Designing a nanobody against ketohydroxyglutarate aldolase

How can a binder cover greasy side chains without stranding the charged ones beside them? That is the problem at this site on ketohydroxyglutarate aldolase from Saccharopolyspora rectivirgula, where leucine, isoleucine and valine lie among acidic residues on strands and loops. Burying hydrocarbon generally pays, whereas burying a carboxylate is costly unless it finds a polar partner.

Target sequence, possibly a single domain: MSDRVTVVVDDAQLDRIDELADRLRDAGMQVEQVLGGIGVITGVLPRERRAEVSAVVGVAGVEEERSLSLPPPDADVQ

Starting nanobody: QVQLVESGGGLVQAGGSLRLSCAASGYTFSIARMGWYRQAPGKERELVAGIVLLLNITYYADSVKGRFTISRDNAKNTVYLQMNSLKPEDTAVYYCAAREYLAARKPYWGQGTQVTVSS

In silico complex, binder last:
Amino acid sequence: MSDRVTVVVDDAQLDRIDELADRLRDAGMQVEQVLGGIGVITGVLPRERRAEVSAVVGVAGVEEERSLSLPPPDADVQ
Amino acid sequence: QVQLVESGGGLVQAGGSLRLSCAASGYTFSIARMGWYRQAPGKERELVAGIVLLLNITYYADSVKGRFTISRDNAKNTVYLQMNSLKPEDTAVYYCAAREYLAARKPYWGQGTQVTVSS
Repeated sequence: MSDRVTVVVDDAQLDRIDELADRLRDAGMQVEQVLGGIGVITGVLPRERRAEVSAVVGVAGVEEERSLSLPPPDADVQ
Repeated sequence: QVQLVESGGGLVQAGGSLRLSCAASGYTFSIARMGWYRQAPGKERELVAGIVLLLNITYYADSVKGRFTISRDNAKNTVYLQMNSLKPEDTAVYYCAAREYLAARKPYWGQGTQVTVSS
């Protein structure tokens, strides 16, 4: 199961954010955006990789975007 | 230019609470991130808590999660750090920091405010 996440980049790594993005890819994150101006990296992350990504040097935090999953059909939210 | 003024530090007993404030003035339009760092004697300055202003995303050092809360006043360029369940190891000089959208620019730092937690 994968979650959409926003990785907050530590201040000390902002100048090298592309290198951090590469390390996140190596840790299993599907990187979608690298937003150097505000210091975040967005993408999709398997839930079992959350701890590994959080431990990557340069990661100040990992925020899960709450997914707007469609309810099961019997819940009927069009 | 941005100026940062911290307040709220002091001496408190273990288990107590303090609330730090950081008011930003000057060219605050360009600030992308604000946060709190601390430095204890003989240690490197470390992140305590921060906020990515555009996205309203908060983040915390593991050592303070569940005890400290960063917040902002939308009507003012002010961030707060509510520090609860304080421990002697939280003793440090606490610095407010602000970073502009241009990542190559150095962050702005406040003068620091001393927090001392006695046992």

Residues are numbered sequentially along each chain, not by an antibody scheme. All structures and outcomes here are computed predictions, and none has been checked by experiment. Each trial makes one or more replacements in the nanobody and is compared with the parent, the best design so far.

Trial 1. What does R99->E do in CDR3? Prediction: The replacement is computed to be strongly unfavorable. The parent's R99 forms a salt bridge with target D11 and leans on target L14, while the variant cannot be placed reliably on the target. Glutamate would set one negative charge against another, a likely source of trouble. The starting design remains the parent.

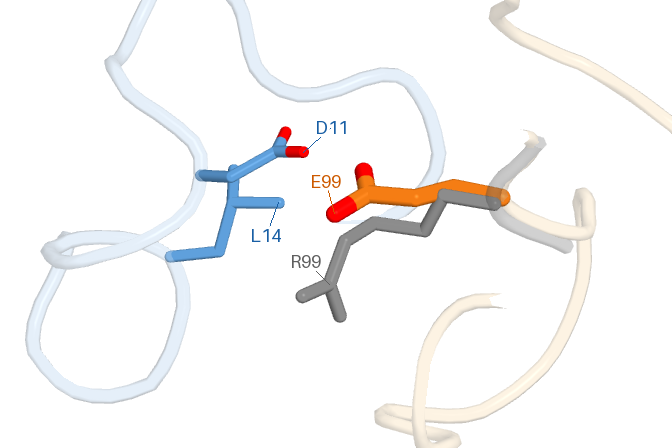
R99->E is shown near target D11 and L14, with the old side chain gray, the new one orange and the target's residues blue. Dashes in these pictures mark polar contacts in a single prediction; the description keeps to bonds found in a majority of the models.

Trial 2. How do I57->L and Y59->H fare together in CDR2? Prediction: The pair is computed to be about neutral and is not adopted. Leucine keeps the contacts with target T6 and E63 and adds V8 and L68. Histidine still meets target V8 but loses A60, and binder R33 gives up its hydrogen bond to the backbone of target I38. Gains and losses may roughly cancel.

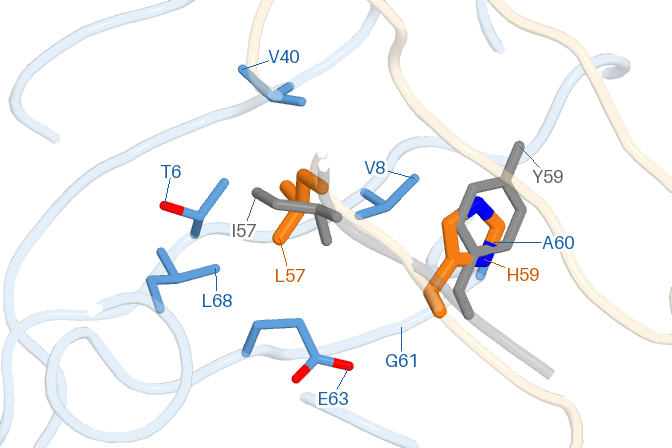
I57->L and Y59->H are shown with target T6, V8, A60, E63 and L68.

Trial 3. What follows from L54->F with L55->Q, also in CDR2? Prediction: These replacements are computed to be unfavorable, and the parent stays. Binder L54 only grazes target I38, whereas L55 rests against I38 and V40. The variant has no dependable docking position. A polar amide seems a poor match for those two hydrocarbon side chains, though the bulkier phenylalanine could contribute.

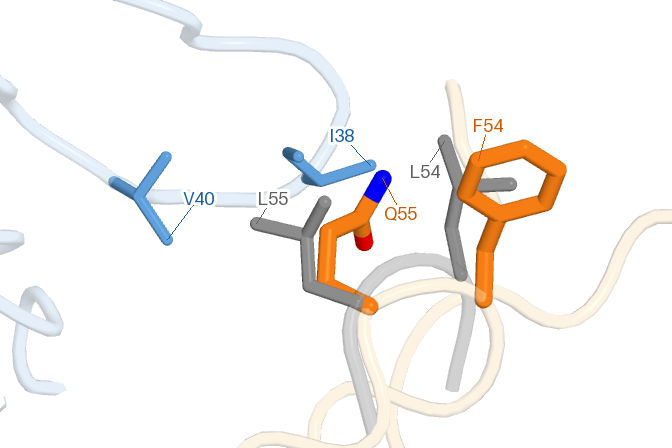
L54->F and L55->Q are shown with target I38 and V40.

Trial 4. What happens with A104->I in CDR3? Prediction: Isoleucine is computed to be favorable, and this variant becomes the parent. Alanine merely brushes target D15, but the larger, branched side chain reaches target L14 and I38, probably shielding both from water. Elsewhere, binder Y37 settles against target D11, and binder R105 against target D15.

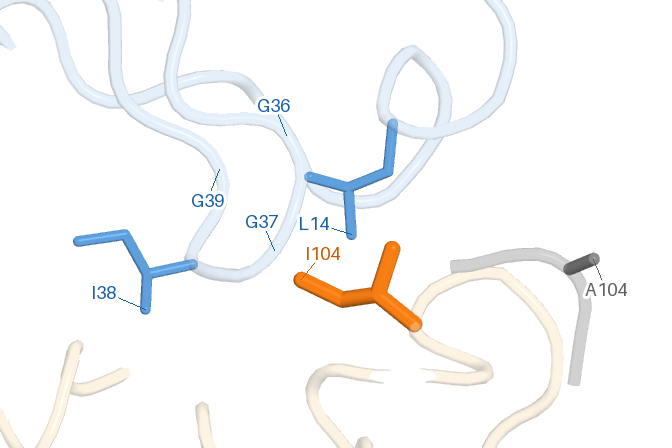
A104->I is shown with target L14, G36, G37, I38 and G39.

Trial 5. Consider A32->V in CDR1, V52->I in CDR2 and I104->S in CDR3: what is their joint effect? Prediction: The combination is computed to be unfavorable and is set aside. Position 32 touches target I38 either way. Position 52 trades target I38 and V40 for V8, serine makes no lasting contact in place of those with L14 and I38, and binder Y37 no longer presses against target D11. Reduced cover over I38 is a plausible cause, but no single replacement can be blamed.

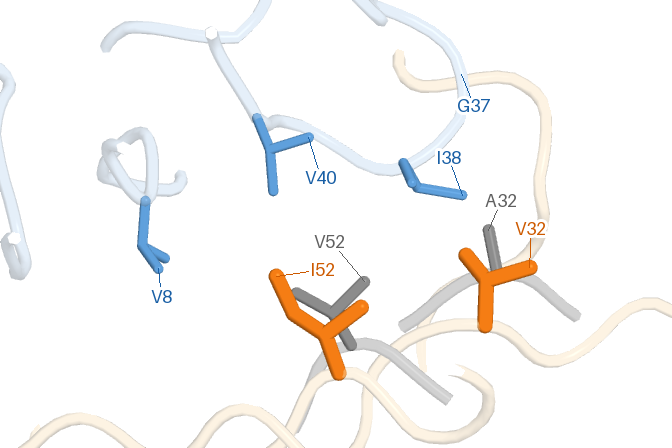
V52->I and A32->V are shown with target V8, G37, I38 and V40.

Trial 6. How does the interface respond to I104->Y? Prediction: Tyrosine is computed to be strongly unfavorable, so I104 stays. The contacts with target L14 and I38 give way to a glancing one with D15, and the nanobody shifts. Binder A103 now meets target L14, while binder R105 leaves target D15. The spot appears to suit a branched aliphatic group better than either a small side chain or a long, flat ring.

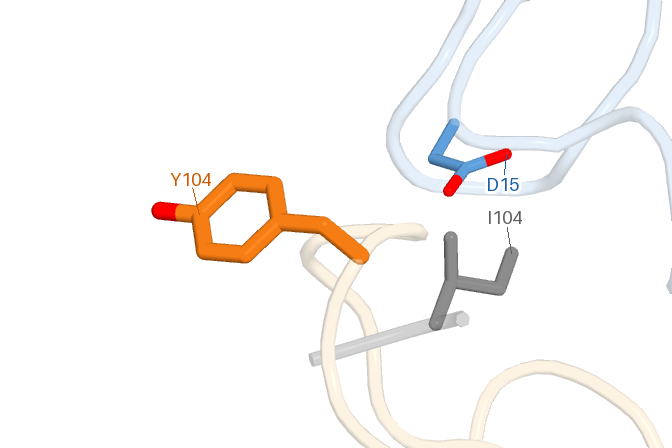
I104->Y is shown with target D15.

Trial 7. What comes of I57->R in CDR2? Prediction: A strongly unfavorable change is computed, and the parent is kept. Isoleucine lies across target T6, V8 and E63. Arginine retains only E63 and brings its positive charge close to target R66, while binder V52 loses target V40. Repulsion and lost nonpolar contact probably both matter, which fits the tolerance of leucine in trial 2.

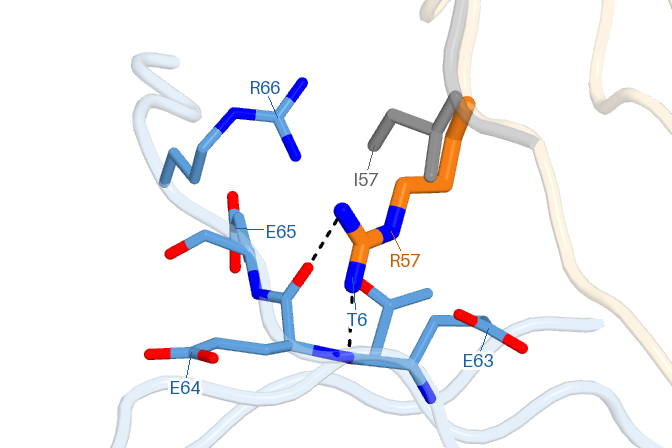
I57->R is shown with target T6, E63, E64, E65 and R66.

Trial 8. What about R99->K? Prediction: Lysine is computed to be strongly unfavorable, and R99 stays. The parent's salt bridge to target D11 and contact with L14 are replaced by no trustworthy arrangement of the complex. Since both lysine and glutamate fare badly, the position seems to need more than the right charge, perhaps the reach and multiple hydrogen-bond donors of arginine's flat guanidinium group.

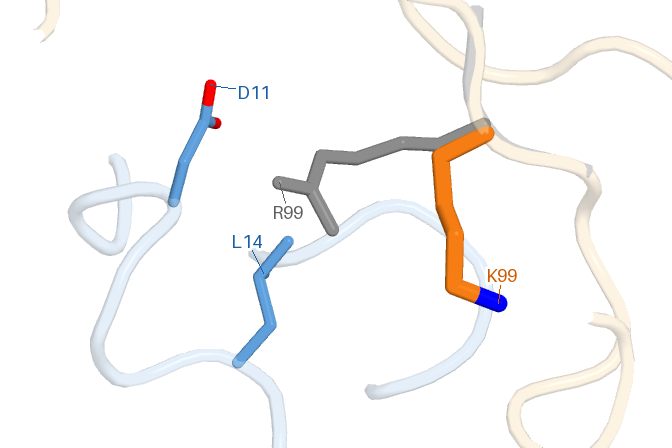
R99->K is shown with target D11 and L14.

Trial 9. How does L55->A fare? Prediction: On its own, this replacement is computed to be strongly unfavorable, leaving the parent unchanged. Leucine covers target I38 and V40, and with alanine the model finds no convincing way to dock. A methyl group is presumably too short to do that job. Read alongside trial 3, this suggests that both size and nonpolar character matter here.

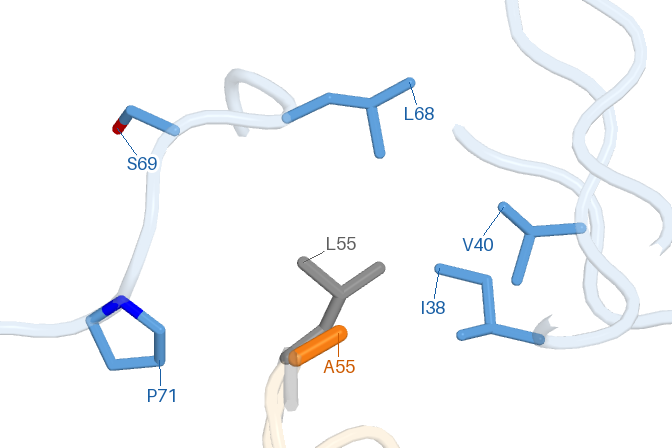
L55->A is shown with target I38, V40, L68, S69 and P71.

Trial 10. What results from F29->S in CDR1 together with R105->F in CDR3? Prediction: The pair is computed to be favorable, and both replacements enter the parent. Position 29 has no persistent target contact before or after. Arginine at 105 touches target D15, while phenylalanine touches both D15 and L14. Extra nonpolar cover for L14 is the visible explanation, although an indirect effect of the serine cannot be excluded.

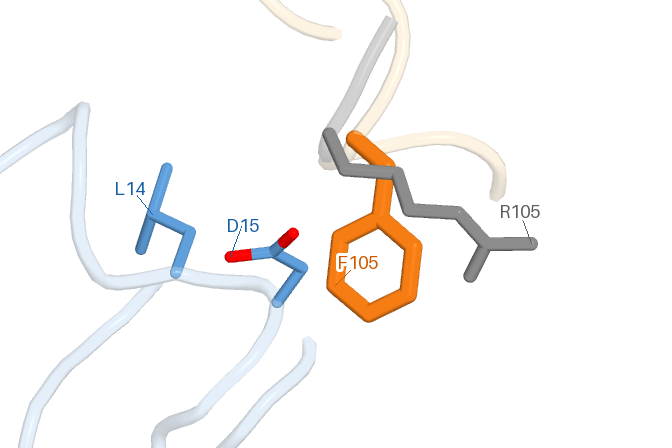
R105->F is shown with target L14 and D15.

Trial 11. What do R33->Q in CDR1 and L55->Y and I57->L in CDR2 do together? Prediction: This set is computed to be strongly unfavorable and is dropped. The parent's R33 hydrogen-bonds to the backbone of target V9, I38 and G39, pairs with D11 and touches L14. The variant has no reliable placement, so the contacts of binder L55 and I57 are in doubt too. Shorter, neutral glutamine is unlikely to reproduce the arginine's network, but tyrosine may also fit poorly over target I38 and V40.

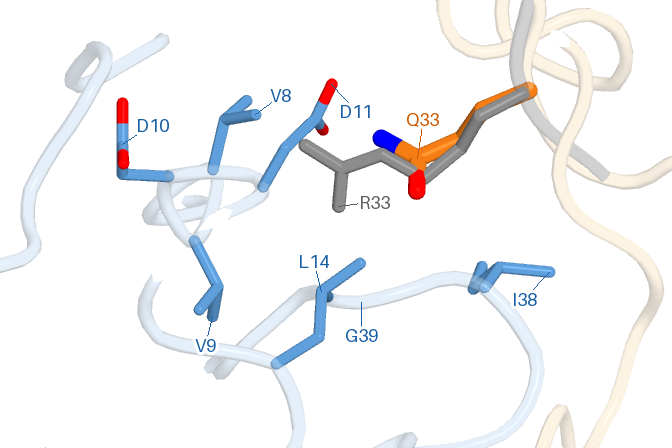
R33->Q is shown with target V9, D11, L14, I38 and G39.

Trial 12. What is the effect of N56->D in CDR2 with A103->N in CDR3? Prediction: The pair is computed to be essentially neutral, and the parent is retained. Neither position holds a consistent contact with the target, before or after. The added charge and amide probably remain in water, where they would make little difference.

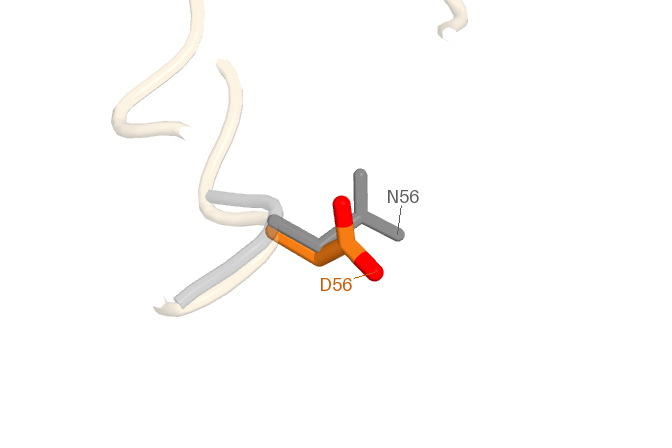
N56->D is shown, with no target residue close enough to be drawn.

Trial 13. How do Y59->F in CDR2 and Y101->F and F105->I in CDR3 work out? Prediction: Together they are computed to be strongly unfavorable, and none is kept. Phenylalanine at 59 still meets target V8 and A60 but lacks the hydroxyl that, in this parent, hydrogen-bonds to D11. Position 101 keeps target I38 and adds G37. Isoleucine at 105 holds only target D15, and both it and binder I104 lose L14. The missing hydrogen bond and the uncovered leucine are both plausible causes.

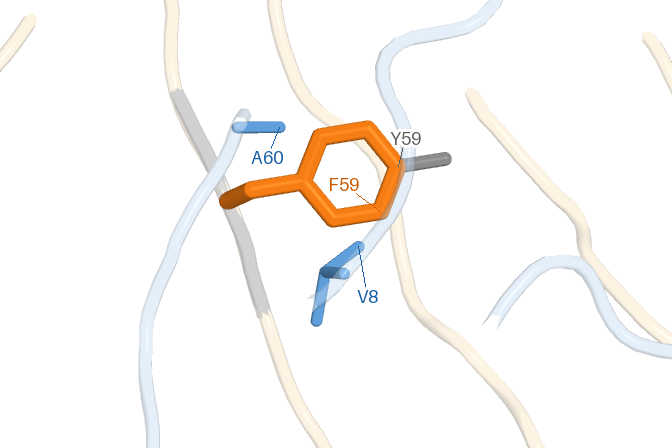
Y59->F is shown with target V8 and A60.

Trial 14. What happens when V52->I and I104->S are made in the present parent, with A32 left alone? Prediction: The outcome is computed to be strongly unfavorable, so the parent stands. As in trial 5, position 52 moves from target I38 and V40 to V8, and serine lets go of L14 and I38. Binder F105 also loses target L14 and D15, hinting that I104 supports its neighbor. The pair does harm without A32->V, but its members' effects remain unseparated.

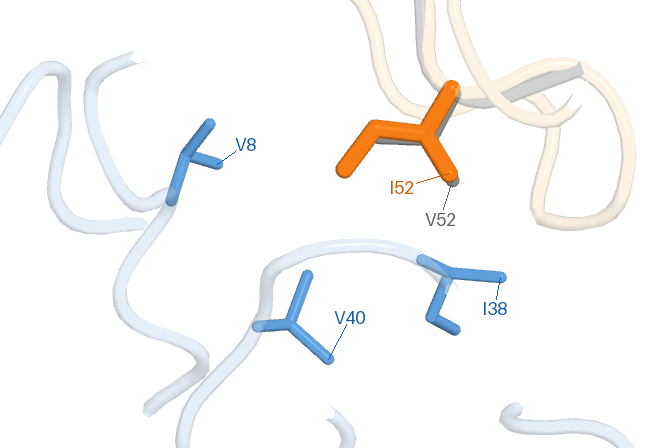
V52->I is shown with target V8, I38 and V40.

Trial 15. What does S30->G do in CDR1? Prediction: Glycine is computed to be unfavorable, and serine stays. Neither residue makes lasting contact with the target, so the contacts do not explain this result. Glycine may loosen the loop that leads into binder R33, though that is only a guess.

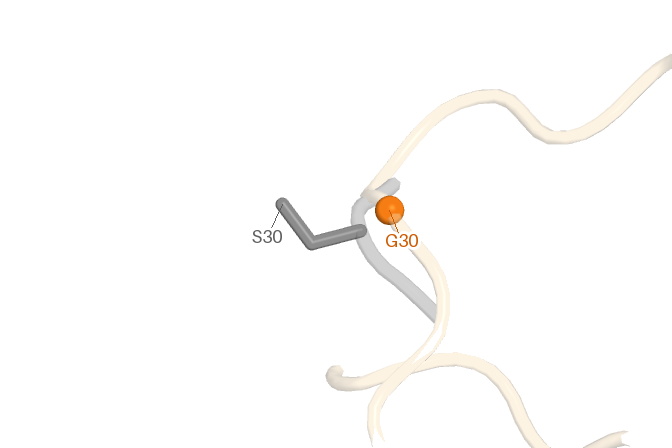
S30->G is shown, with no target residue near enough to appear.

Trial 16. What follows from Y59->M? Prediction: Methionine is computed to be strongly unfavorable and is not carried forward. It keeps target V8 but loses A60 and the hydrogen bond to D11, and binder R33 loses its bond to the backbone of target I38. Histidine shows similar losses in trial 2 with little net change, though in another parent and alongside I57->L. A ring bearing a polar group may be what suits this position.

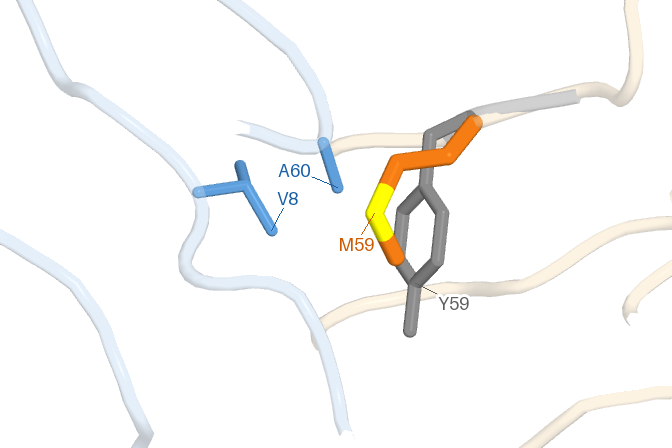
Y59->M is shown with target V8 and A60.

Trial 17. How does R33->H fare when paired with I57->L? Prediction: The two are computed to be strongly unfavorable, and the parent continues. No credible complex emerges to preserve R33's backbone hydrogen bonds and salt bridge, or I57's contacts with target T6, V8 and E63. Because I57->L is tolerated in trial 2, suspicion falls on histidine, which is shorter than arginine and mostly uncharged at neutral pH.

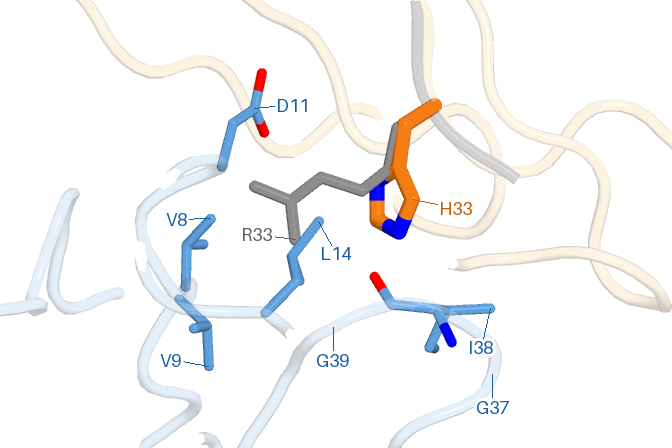
R33->H is shown with target V9, D11, L14, I38 and G39.

Trial 18. What comes of combining R33->F, V52->Y and R99->I across the three CDRs? Prediction: All three together are computed to be strongly unfavorable and are discarded. The variant's position on the target is unresolved. Both arginines that meet target D11 and L14 are gone, and a large ring replaces the valine beside I38 and V40. Hydrocarbon cannot satisfy a carboxylate or backbone carbonyls, a likely problem, although crowding at 52 could add to it.

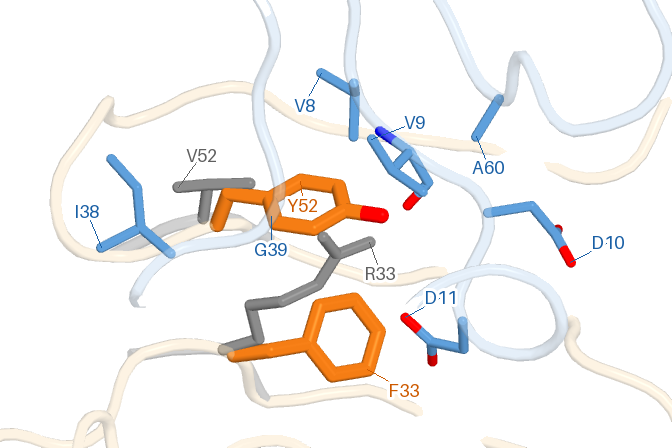
R33->F and V52->Y are shown with target V8, V9, D11, I38 and G39.

Trial 19. What do E100->L, L102->E and A103->N do in CDR3? Prediction: This trio is computed to be favorable and becomes the parent. None of the three positions has a sustained target contact before or after. The gains appear in CDR2, where binder L54 reaches target V77 and binder I57 reaches target L68. A subtle change in loop shape or seating is possible, but the contacts do not reveal how it would arise or which replacement is responsible.

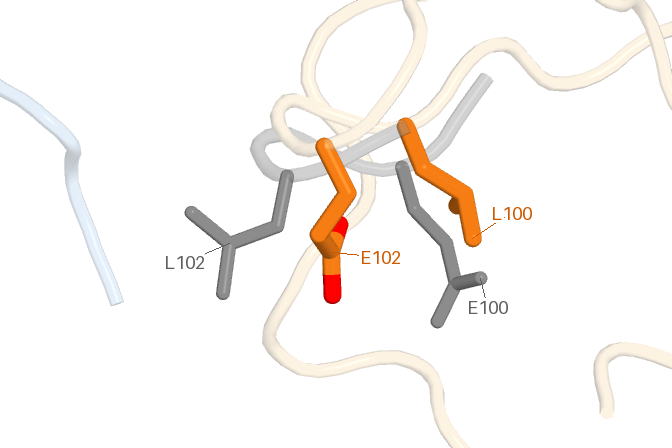
E100->L and L102->E are shown, with no target residue within drawing range.

The design from trial 19 is the best overall. It carries F29->S, E100->L, L102->E, A103->N, A104->I and R105->F. Its interface is modelled with confidence and is computed to be far more favorable than the starting one.

Final nanobody: QVQLVESGGGLVQAGGSLRLSCAASGYTSSIARMGWYRQAPGKERELVAGIVLLLNITYYADSVKGRFTISRDNAKNTVYLQMNSLKPEDTAVYYCAARLYENIFKPYWGQGTQVTVSS

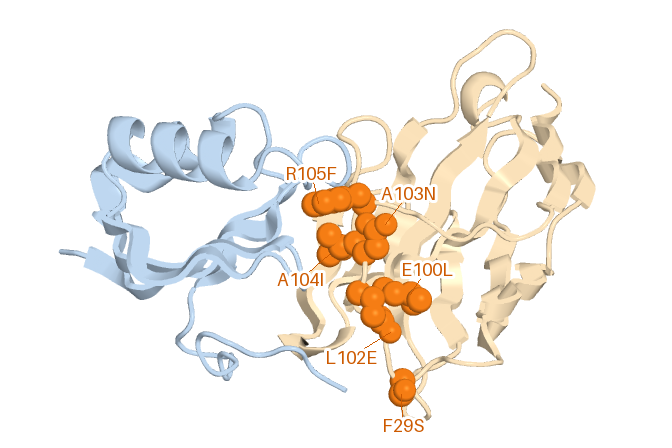
The whole final complex is shown with the target pale blue, the binder pale orange and the side chains that differ from the start as orange spheres.

What, then, does this target want? Around target D11, the predictions favor a polar network: binder R33 and R99 supply salt bridges, Y37 and Y59 supply hydrogen bonds, and R33 also grips the backbone of target V9, I38 and G39. The evidence is most direct for R99 and Y59, since R33 is only replaced in combinations and Y37 is never replaced.

Around that network, the predictions favor nonpolar side chains of well-matched size. Binder V52 and L55 cover target I38 and V40, with L55 also reaching L70 and P71 in the final model, and binder A32 and Y101 flank I38. Position 57 suits isoleucine, and perhaps leucine, along target T6, V8, E63 and L68. Branched I104 spans target L14 and I38, while aromatic F105 lies over L14 and D15.

The predictions argue against lysine or glutamate at binder position 99, alanine at 55, arginine at 57 near target R66, methionine at 59 and tyrosine at 104. They also discourage glycine at 30, a reminder that residues away from the target can still affect the computed interface.